User: What surface does this minibinder cover on its target, a Paenibacillus sugar deacetylase?

Target: MGTVKKQGLSRTAGWLVLAALGAALFIQPGPAGAAAAEAGERVRLPAGMQVEHAVPAPKASKKLAIVIDDLGNDMDGTQEIMNMPIKLTVAVMPFMRTTERDARMAHERGFDVLVHLPMEPNHGKPEWLGPGAIMSSLSDSEVRTRVEQAIDNVPYAVGINNHMGSKITADPRIMSIVLDVCRERGLFFLDSRTNYKTVVGKLCKEKGMPDIGNQFFLDDQYNQQHISKQMGKVMNWMRDHDSCIIIGHVGVPGTKTAGVIRGSIKQMPQDVEYVTLSEFVRNQSGNPILRGLWP

Starting binder: RELTPDQQEALETLKSMRREAEKGNPHFGAAINLAAIADSIDKGGPPDYDDVDESASDFSSMSREELIARLDELIAQIEALAAE

Structure prediction before any mutation:
């Protein structure tokens, strides 16, 4: 009982910072407002351009963002993820053999791309982190340089999330630098919630940045029964909440995780929309407290 | 003799861990999953992923070569169950 472990942060997510307040109602101009905007004169479009009638936007729909971590080195399940018939976000590790390939493939499919930045954990050896890892021993300038180099290495990135990082996400010096670089480069940060003592939410609030973190991990245990159970929790969550961010992985669980996601599509409540993470963040901009500096 | 569905899933998981380790891929989450499988082989029952002492398996401290050797040992142990 003197064992000190990561308190199941990757497995249970029970203390995640929930940004999904559900109160944001996407209000579209009503028919009267649209009619007023057109009262002077209808703009005549070329004949081939009038077919995109705006069906009145539905009342606020629920948003689910699925983020798939650990791409970049020919991980098992990558092809299955790339063939998904729904919008995804992929987090691609920098400086790996297939970093550029995986980022490009995802972008071509309309997915968002994140930099999956390796960050030192509280426990374990850093050699499993991958190249360019953010370590507590780095100076401020070394941290900044490594973050900027990782961003430059992953094409199409719209954000960053952490690979591991239980030590770094609790470090206000280092995370302040990481978040400053994100803001300077027009990227958001997704906290993958590997440590309940994370300072990311507090720092994002102080810096006027979106506070984004996942509600669930799908595949912290690699067995089929667990991954299916986690997706069931996601579907139950979506009955009572307007938004959710979940994380799954390629690699060892990758084909099972992809299979569970694909099998869940027809079972998902019909008022749930699958969105990329950048779409998720923009939809949160209807909630002033979550509005960031993004364009 | 056929492996049970749980043994077959454990075998497939071990083989996937071996492939990813050969690629030099991070073994995020591997410690608890590998510990559960190793314990199930010792006890002869299905893996219990919820009741594993994570400190009993220090796979995060292994080199890639050590991890592959351990995985090969566990794979051989499960495959031997099918040969009985």
């Amino acid at each position: 009982m003197g064992t000190v472990k990561k308190q199941g942060l990757s497995r249970t997510a029970g203390w995640l910072v929930l940004a999904a307040l559900g109160a944001a109602l996407f209000i579209q101009p009503g028919p009267a407002g649209a009619a007023a905007a057109e009262a002077g004169e209808r703009v005549r479009l070329p004949a081939g351009m009038q077919v995109e009638h705006a069906v009145p936007a539905p009342k606020a729909s629920k948003k689910l963002a699925i983020v798939i971590d650990d791409l970049g080195n020919d991980m098992d399940g990558t092809q299955e993820i790339m063939n998904m018939p729904i919008k995804l976000t992929v987090a691609v590790m920098p400086f790996m053999r297939t970093t550029e390939r995986d980022a490009r493939m995802a972008h071509e499919r309309g997915f968002d791309v994140l930099v999956h930045l390796p960050m030192e954990p509280n426990h374990g050896k850093p050699e499993w982190l991958g190249p360019g890892a953010i370590m507590s021993s780095l100076s401020d300038s070394e941290v900044r340089t490594r973050v900027e180099q990782a961003i430059d290495n992953v094409p199409y990135a719209v954000g960053i999330n952490n690979h591991m990082g239980s030590k770094i996400t609790a470090d206000p010096r280092i995370m302040s630098i990481v978040l400053d670089v994100c803001r300077e480069r027009g990227l958001f940060f997704l906290d993958s919630r590997t440590n309940y003592k994370t300072v990311v939410g507090k720092l994002c609030k102080e810096k006027g940045m979106p506070d984004i973190g996942n509600q669930f991990f799908l595949d912290d245990q690699y067995n089929q029964q667990h991954i299916s159970k986690q997706m069931g929790k996601v579907m139950n969550w979506m009955r009572d909440h307007d938004s959710c961010i979940i994380i799954g992985h390629v690699g060892v669980p990758g084909t099972k995780t992809a299979g569970v996601i694909r099998g869940s599509i027809k079972q998902m409540p019909q008022d749930v929309e699958y969105v990329t993470l950048s779409e998720f963040v923009r939809n949160q901009s209807g909630n002033p407290i979550l509005r960031g500096l993004w364009p | 003799r056929e492996l049970t569905p749980d043994q077959q899933e454990a075998l497939e998981t071990l083989k996937s861990m071996r492939r990813e380790a050969e690629k030099g891929n991070p073994h995020f989450g591997a410690a608890i999953n590998l510990a559960a499988i190793a314990d199930s082989i010792d006890k002869g029952g299905p893996p219990d992923y919820d009741d594993v002492d994570e400190s009993a398996s220090d796979f995060s401290s292994m080199s890639r070569e050590e991890l592959i050797a351990r995985l090969d040992e566990l794979i051989a142990q499960i495959e031997a169950l099918a040969a009985e």

Expert: Mostly loops, including the target's Tyr222 and Val252, acidic Asp76 and aromatic Trp128. All structures and binding effects here are computed, not measured.

User: Do the binder changes Met17 to Thr, Lys23 to Tyr, Phe28 to Leu and Asp53 to Trp make the association less stable?

Expert: Yes, predicted stability falls sharply. Met17 normally rests against target Tyr222 and Val252, and Lys23 pairs with target Asp76. Losing these may matter, but the variant has no reliable pose.

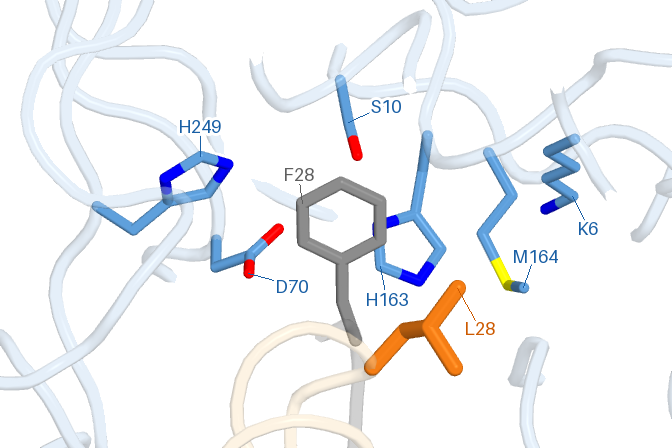
Phe28 to Leu on the earlier pose, old side chain gray and new orange, with target residues including His163 and Met164 in blue. Each close-up shows one of several predicted models, with close polar atoms joined by dashes; the text follows the consensus of the predictions, so the two can differ.

User: Do Met17 to Glu, Ile32 to Asp, Asn33 to Phe and Ser63 to Leu reduce affinity?

Expert: Yes, predicted affinity drops greatly. Placement is uncertain, but phenylalanine's side chain cannot replace Asn33's hydrogen bonds to the target backbone at Asp220 and Tyr222.

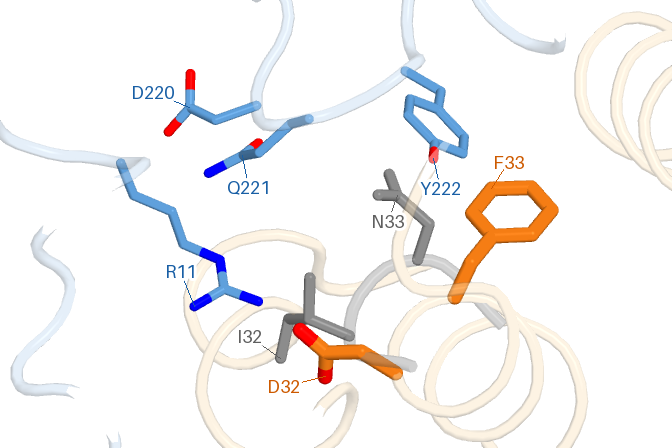
Asn33 to Phe and Ile32 to Asp on the earlier pose, with target Asp220 and Tyr222.

User: Would you expect Arg19 to His, Asn33 to Lys, Tyr49 to Asn and Met62 to Trp to loosen the hold?

Expert: Yes, the modelled hold loosens severely. No dependable pose emerges; Arg19's salt bridge to target Asp76 and Asn33's hydrogen bonds are possible casualties.

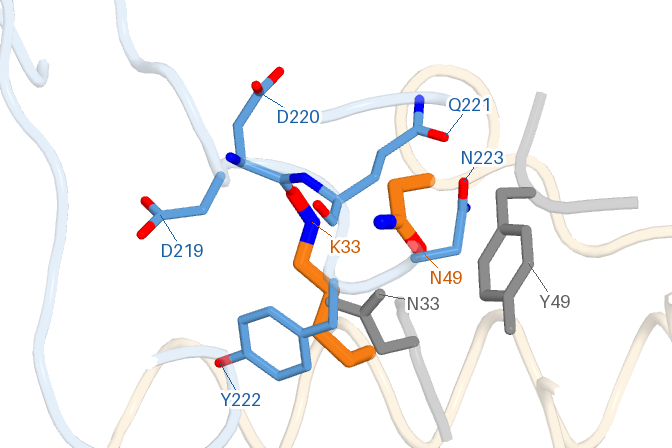
Asn33 to Lys and Tyr49 to Asn, with target Gln221 and Tyr222.

User: Do Ser16 to Asp, Glu20 to Gln, Ile32 to Val and Met62 to Phe destabilize the association?

Expert: Yes, it is predicted to be less stable. Gln20 removes one negative charge near target Asp76, but the binder's new Asp16 introduces another, which may repel it.

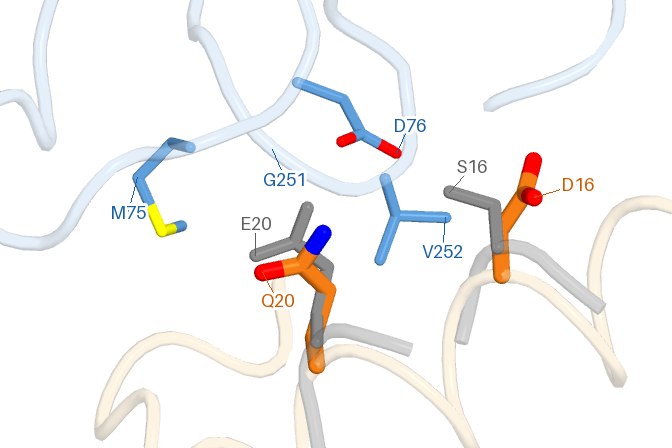
Glu20 to Gln and Ser16 to Asp, with target Asp76 and Val252.

User: Do Pro26 to Leu and His27 to Asn reduce affinity?

Expert: No, they raise predicted affinity, and this becomes the baseline. Loop position 26 switches from target Met93 to Trp128. Where His27 only grazes the target, Asn27 hydrogen-bonds to its Asp70 and meets its His163 and Met164. Either change could be responsible.

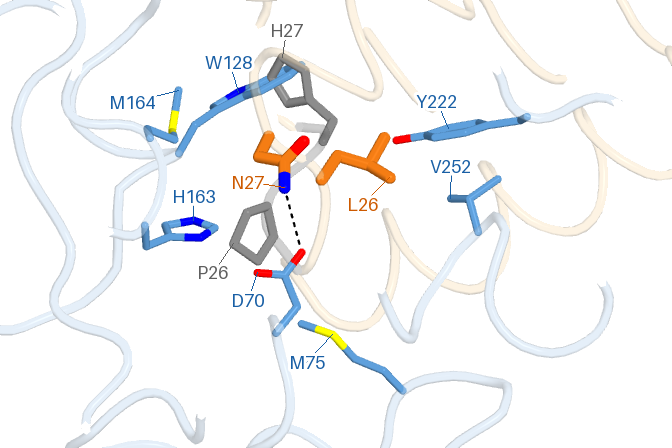
His27 to Asn and Pro26 to Leu, with target Asp70, Trp128 and Met164.

User: Would Glu20 to Val and Tyr49 to Arg loosen the hold?

Expert: Yes, the predicted hold is far looser. Val20 keeps glutamate's packing but loses its hydrogen bond to target Asp76's backbone. Binder Lys23 loses its salt bridge there too, and position 49 leaves target Gln221.

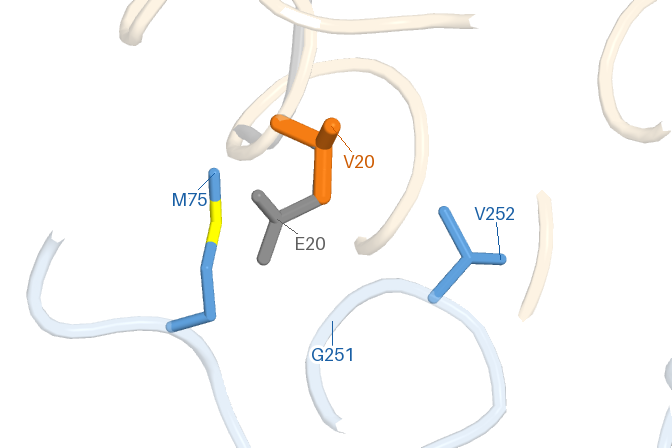
Glu20 to Val, old binder overlaid on the new pose, with target Met75 and Val252.

User: Do Glu9 to His and Asn25 to Ile make the association less stable?

Expert: No, computed stability is about the same, so the baseline stays. Position 9 loses its salt bridge to target Lys256. Position 25 trades hydrogen bonds with target Asn73 for nonpolar contact with target Met93, perhaps compensating.

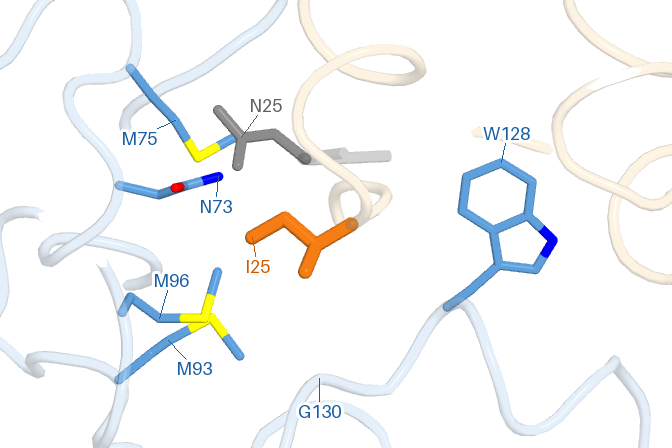
Asn25 to Ile, with target Asn73, Met75 and Met93.

User: Do Ser16 to Asn, Arg19 to Lys, Glu20 to Phe and Ser60 to Ala lower affinity?

Expert: Yes, predicted affinity falls steeply. In the baseline, the first three all engage target Asp76. Disturbing that polar network is a plausible cause, though the new contacts are unknown.

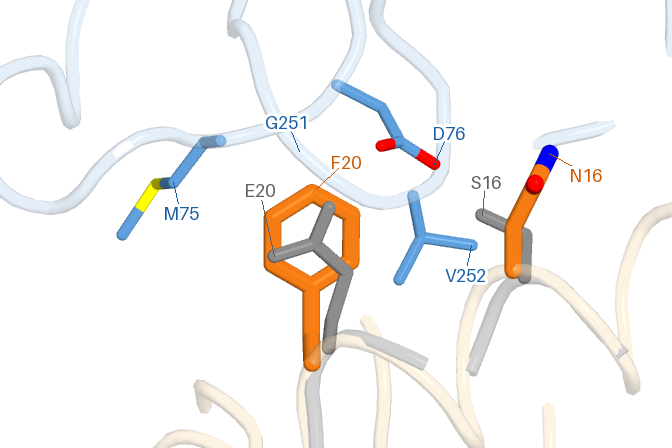
Glu20 to Phe and Ser16 to Asn on the earlier pose, with target Asp76 and Val252.

User: Would you expect Ala30 to Arg and Tyr49 to Phe to loosen the hold?

Expert: Yes, greatly, in the prediction. Yet Arg30 reaches beyond alanine's partner, target Tyr222, to form a salt bridge with target Asp70, and position 49 still meets target Gln221. The contacts don't readily explain the loss.

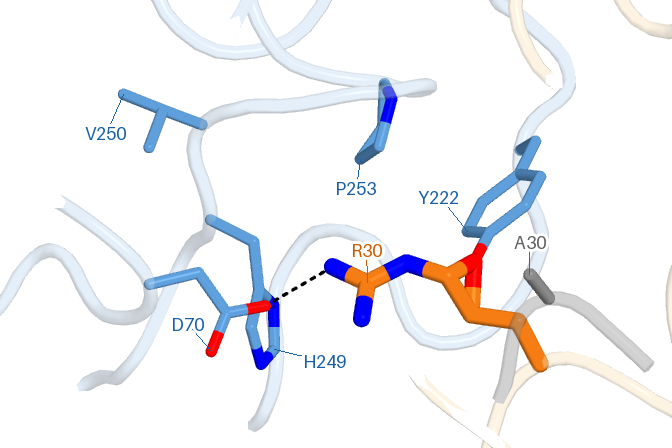
Ala30 to Arg, with target Asp70, Tyr222 and His249.

User: Do Ser57 to Leu and Ser60 to Met destabilize the association?

Expert: No, predicted stability rises, and both enter the baseline. Position 57, previously without a steady partner, reaches target His123. Met60 keeps serine's contact with target Trp128, adds a backbone hydrogen bond to it and touches target Gly124. Longer nonpolar side chains probably fill space along this loop.

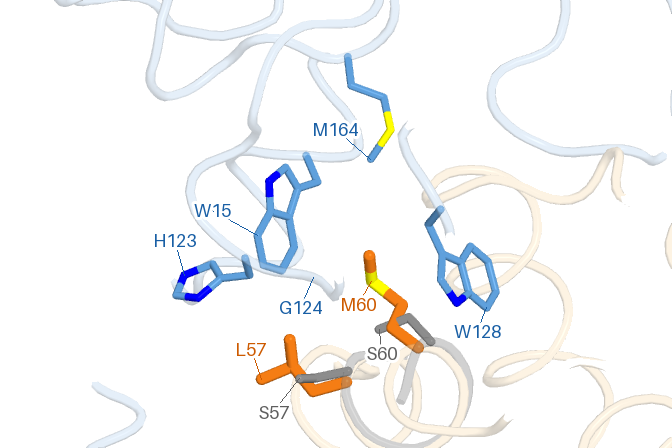
Ser60 to Met and Ser57 to Leu, old binder overlaid on the new pose, with target His123 and Trp128.

User: Do Ala30 to Ile and Arg64 to Pro reduce affinity?

Expert: No, predicted affinity is essentially unchanged, and neither is kept from this trial. Ile30 retains alanine's backbone hydrogen bond and adds packing against target Tyr222 and Val252, while Pro64 merely brushes target Glu127. A hydrogen bond lost by binder Ser16 may offset this.

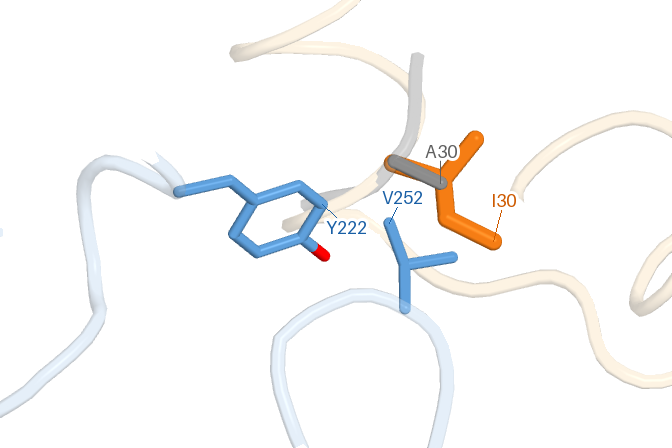
Ala30 to Ile, with target Tyr222 and Val252.

User: Would Met17 to Val and Glu54 to Lys loosen the hold?

Expert: Yes, the modelled hold is much looser. Methionine spans target Tyr222 and Val252, whereas valine reaches only Val252, and the binder shifts. Position 54 has no steady contact either way, so the shortening is the likelier cause, though charge reversal could contribute.

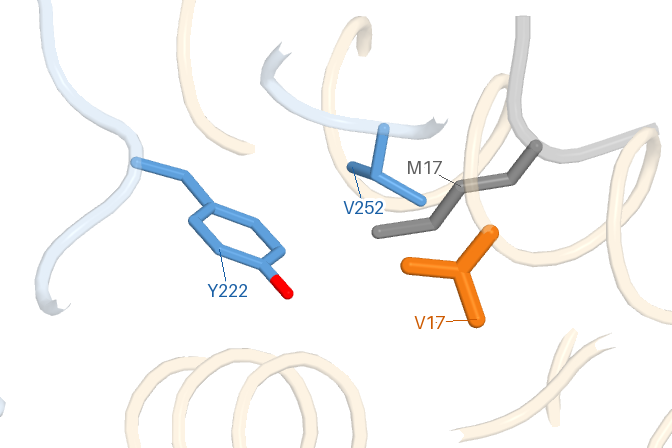
Met17 to Val, with target Tyr222 and Val252.

User: Do Glu20 to Lys, Ala30 to Thr, Ile32 to Met and Tyr49 to Arg make the association less stable?

Expert: Yes, far less stable by prediction. The variant cannot be placed reliably, but Glu20's bond to target Asp76 and Tyr49's contact with target Gln221 are both at risk.

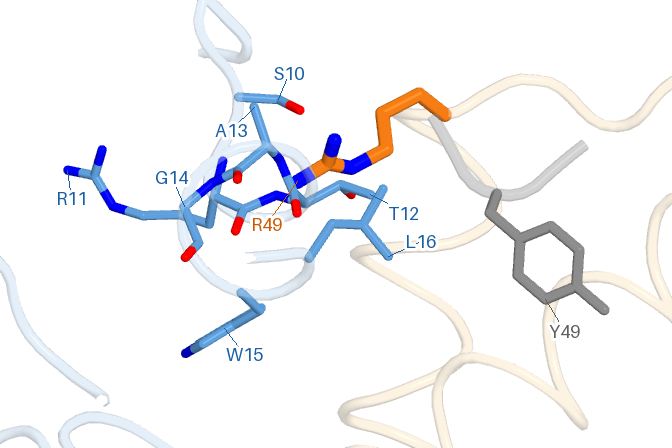
Tyr49 to Arg on the earlier pose, with target Arg11 and Trp15.

User: Do Glu20 to Lys and Asn33 to Asp reduce affinity?

Expert: Yes, computed affinity plunges. Both original residues hydrogen-bond to the target backbone, and aspartate lacks asparagine's donor group. Without a trustworthy pose, that explanation is tentative.

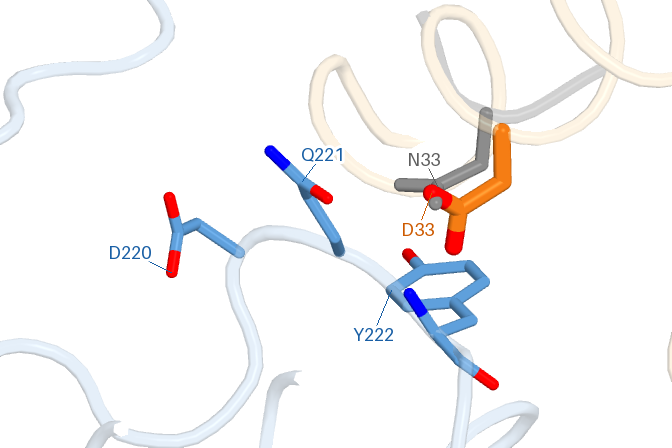
Asn33 to Asp on the earlier pose, with target Asp220 and Tyr222.

User: Would you expect Met17 to His, Phe28 to Ile, Asn33 to Gly and Asp53 to Ala to loosen the hold?

Expert: Yes, the expected hold is far weaker. The changes replace two partners of target Tyr222 and one of target Trp15, probably removing packing, though the resulting arrangement is unclear.

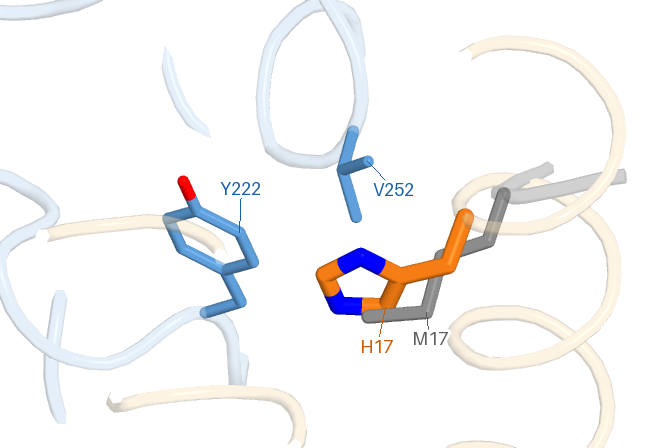
Met17 to His, with target Tyr222 and Val252.

User: Do Glu20 to Gln, Ala30 to Arg, Asn33 to Gly and Met60 to Ser destabilize the association?

Expert: Yes, predicted stability drops heavily. Positions 20, 33 and 60 all lose their hydrogen bonds, and the binder moves. Arg30 gains one to target His249, apparently too little to compensate.

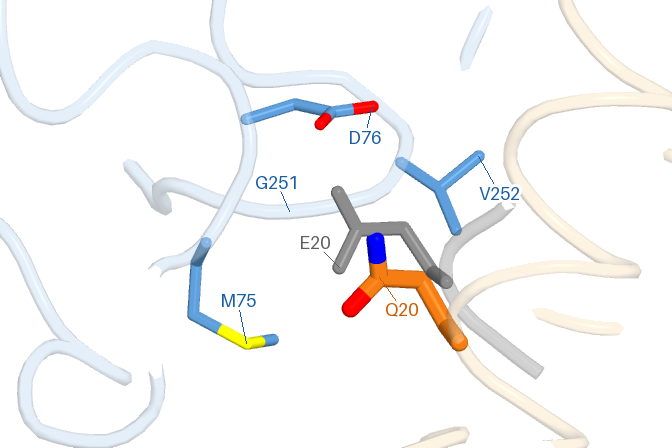
Glu20 to Gln, with target Met75, Asp76 and Val252.

User: Do Phe28 to Glu, Ala30 to Ile, Val52 to Ile and Arg64 to Pro reduce affinity?

Expert: No, they raise predicted affinity, and all four are kept. Glu28 settles against target Pro121 and Met164, where phenylalanine makes only glancing contact. Ile30 adds target Val252, Pro64 meets target Glu127, and Ile52 has no steady partner. Since the changes at 30 and 64 are neutral as a pair, the gain probably needs Glu28 or Ile52.

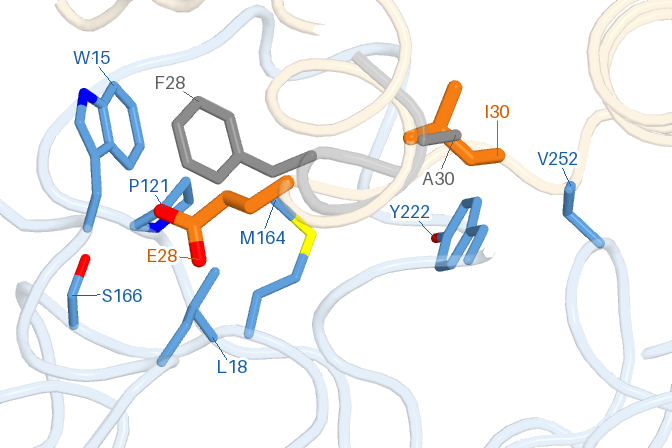
Phe28 to Glu and Ala30 to Ile, with target Pro121, Met164 and Val252.

User: Which design comes out best?

Expert: That last one, predicted to bind far better than the start. It carries Leu26, Asn27, Glu28, Ile30, Ile52, Leu57, Met60 and Pro64.

Final binder: RELTPDQQEALETLKSMRREAEKGNLNEGIAINLAAIADSIDKGGPPDYDDIDESALDFMSMSPEELIARLDELIAQIEALAAE

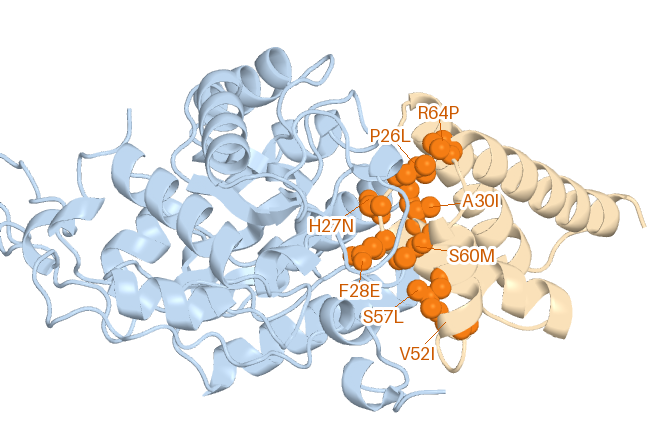
The final complex, target pale blue and binder pale orange, with side chains that differ from the start as orange spheres.

User: What does this target want from a binder?

Expert: The predictions favor a long nonpolar side chain at binder position 17, spanning target Tyr222 and Val252, and asparagine at 33 to bond with the target backbone. They favor keeping binder Ser16, Arg19, Glu20 and Lys23 around target Asp76. Gains come with binder Leu26 and Asn27 near target Trp128 and Met164, with longer nonpolar residues at 57 and 60 along the target's His123 loop, and with the group containing Glu28.

They disfavor shortening 17, replacing Glu20 or Asn33, and placing arginine at 30 or 49, although each of these appears only alongside other changes.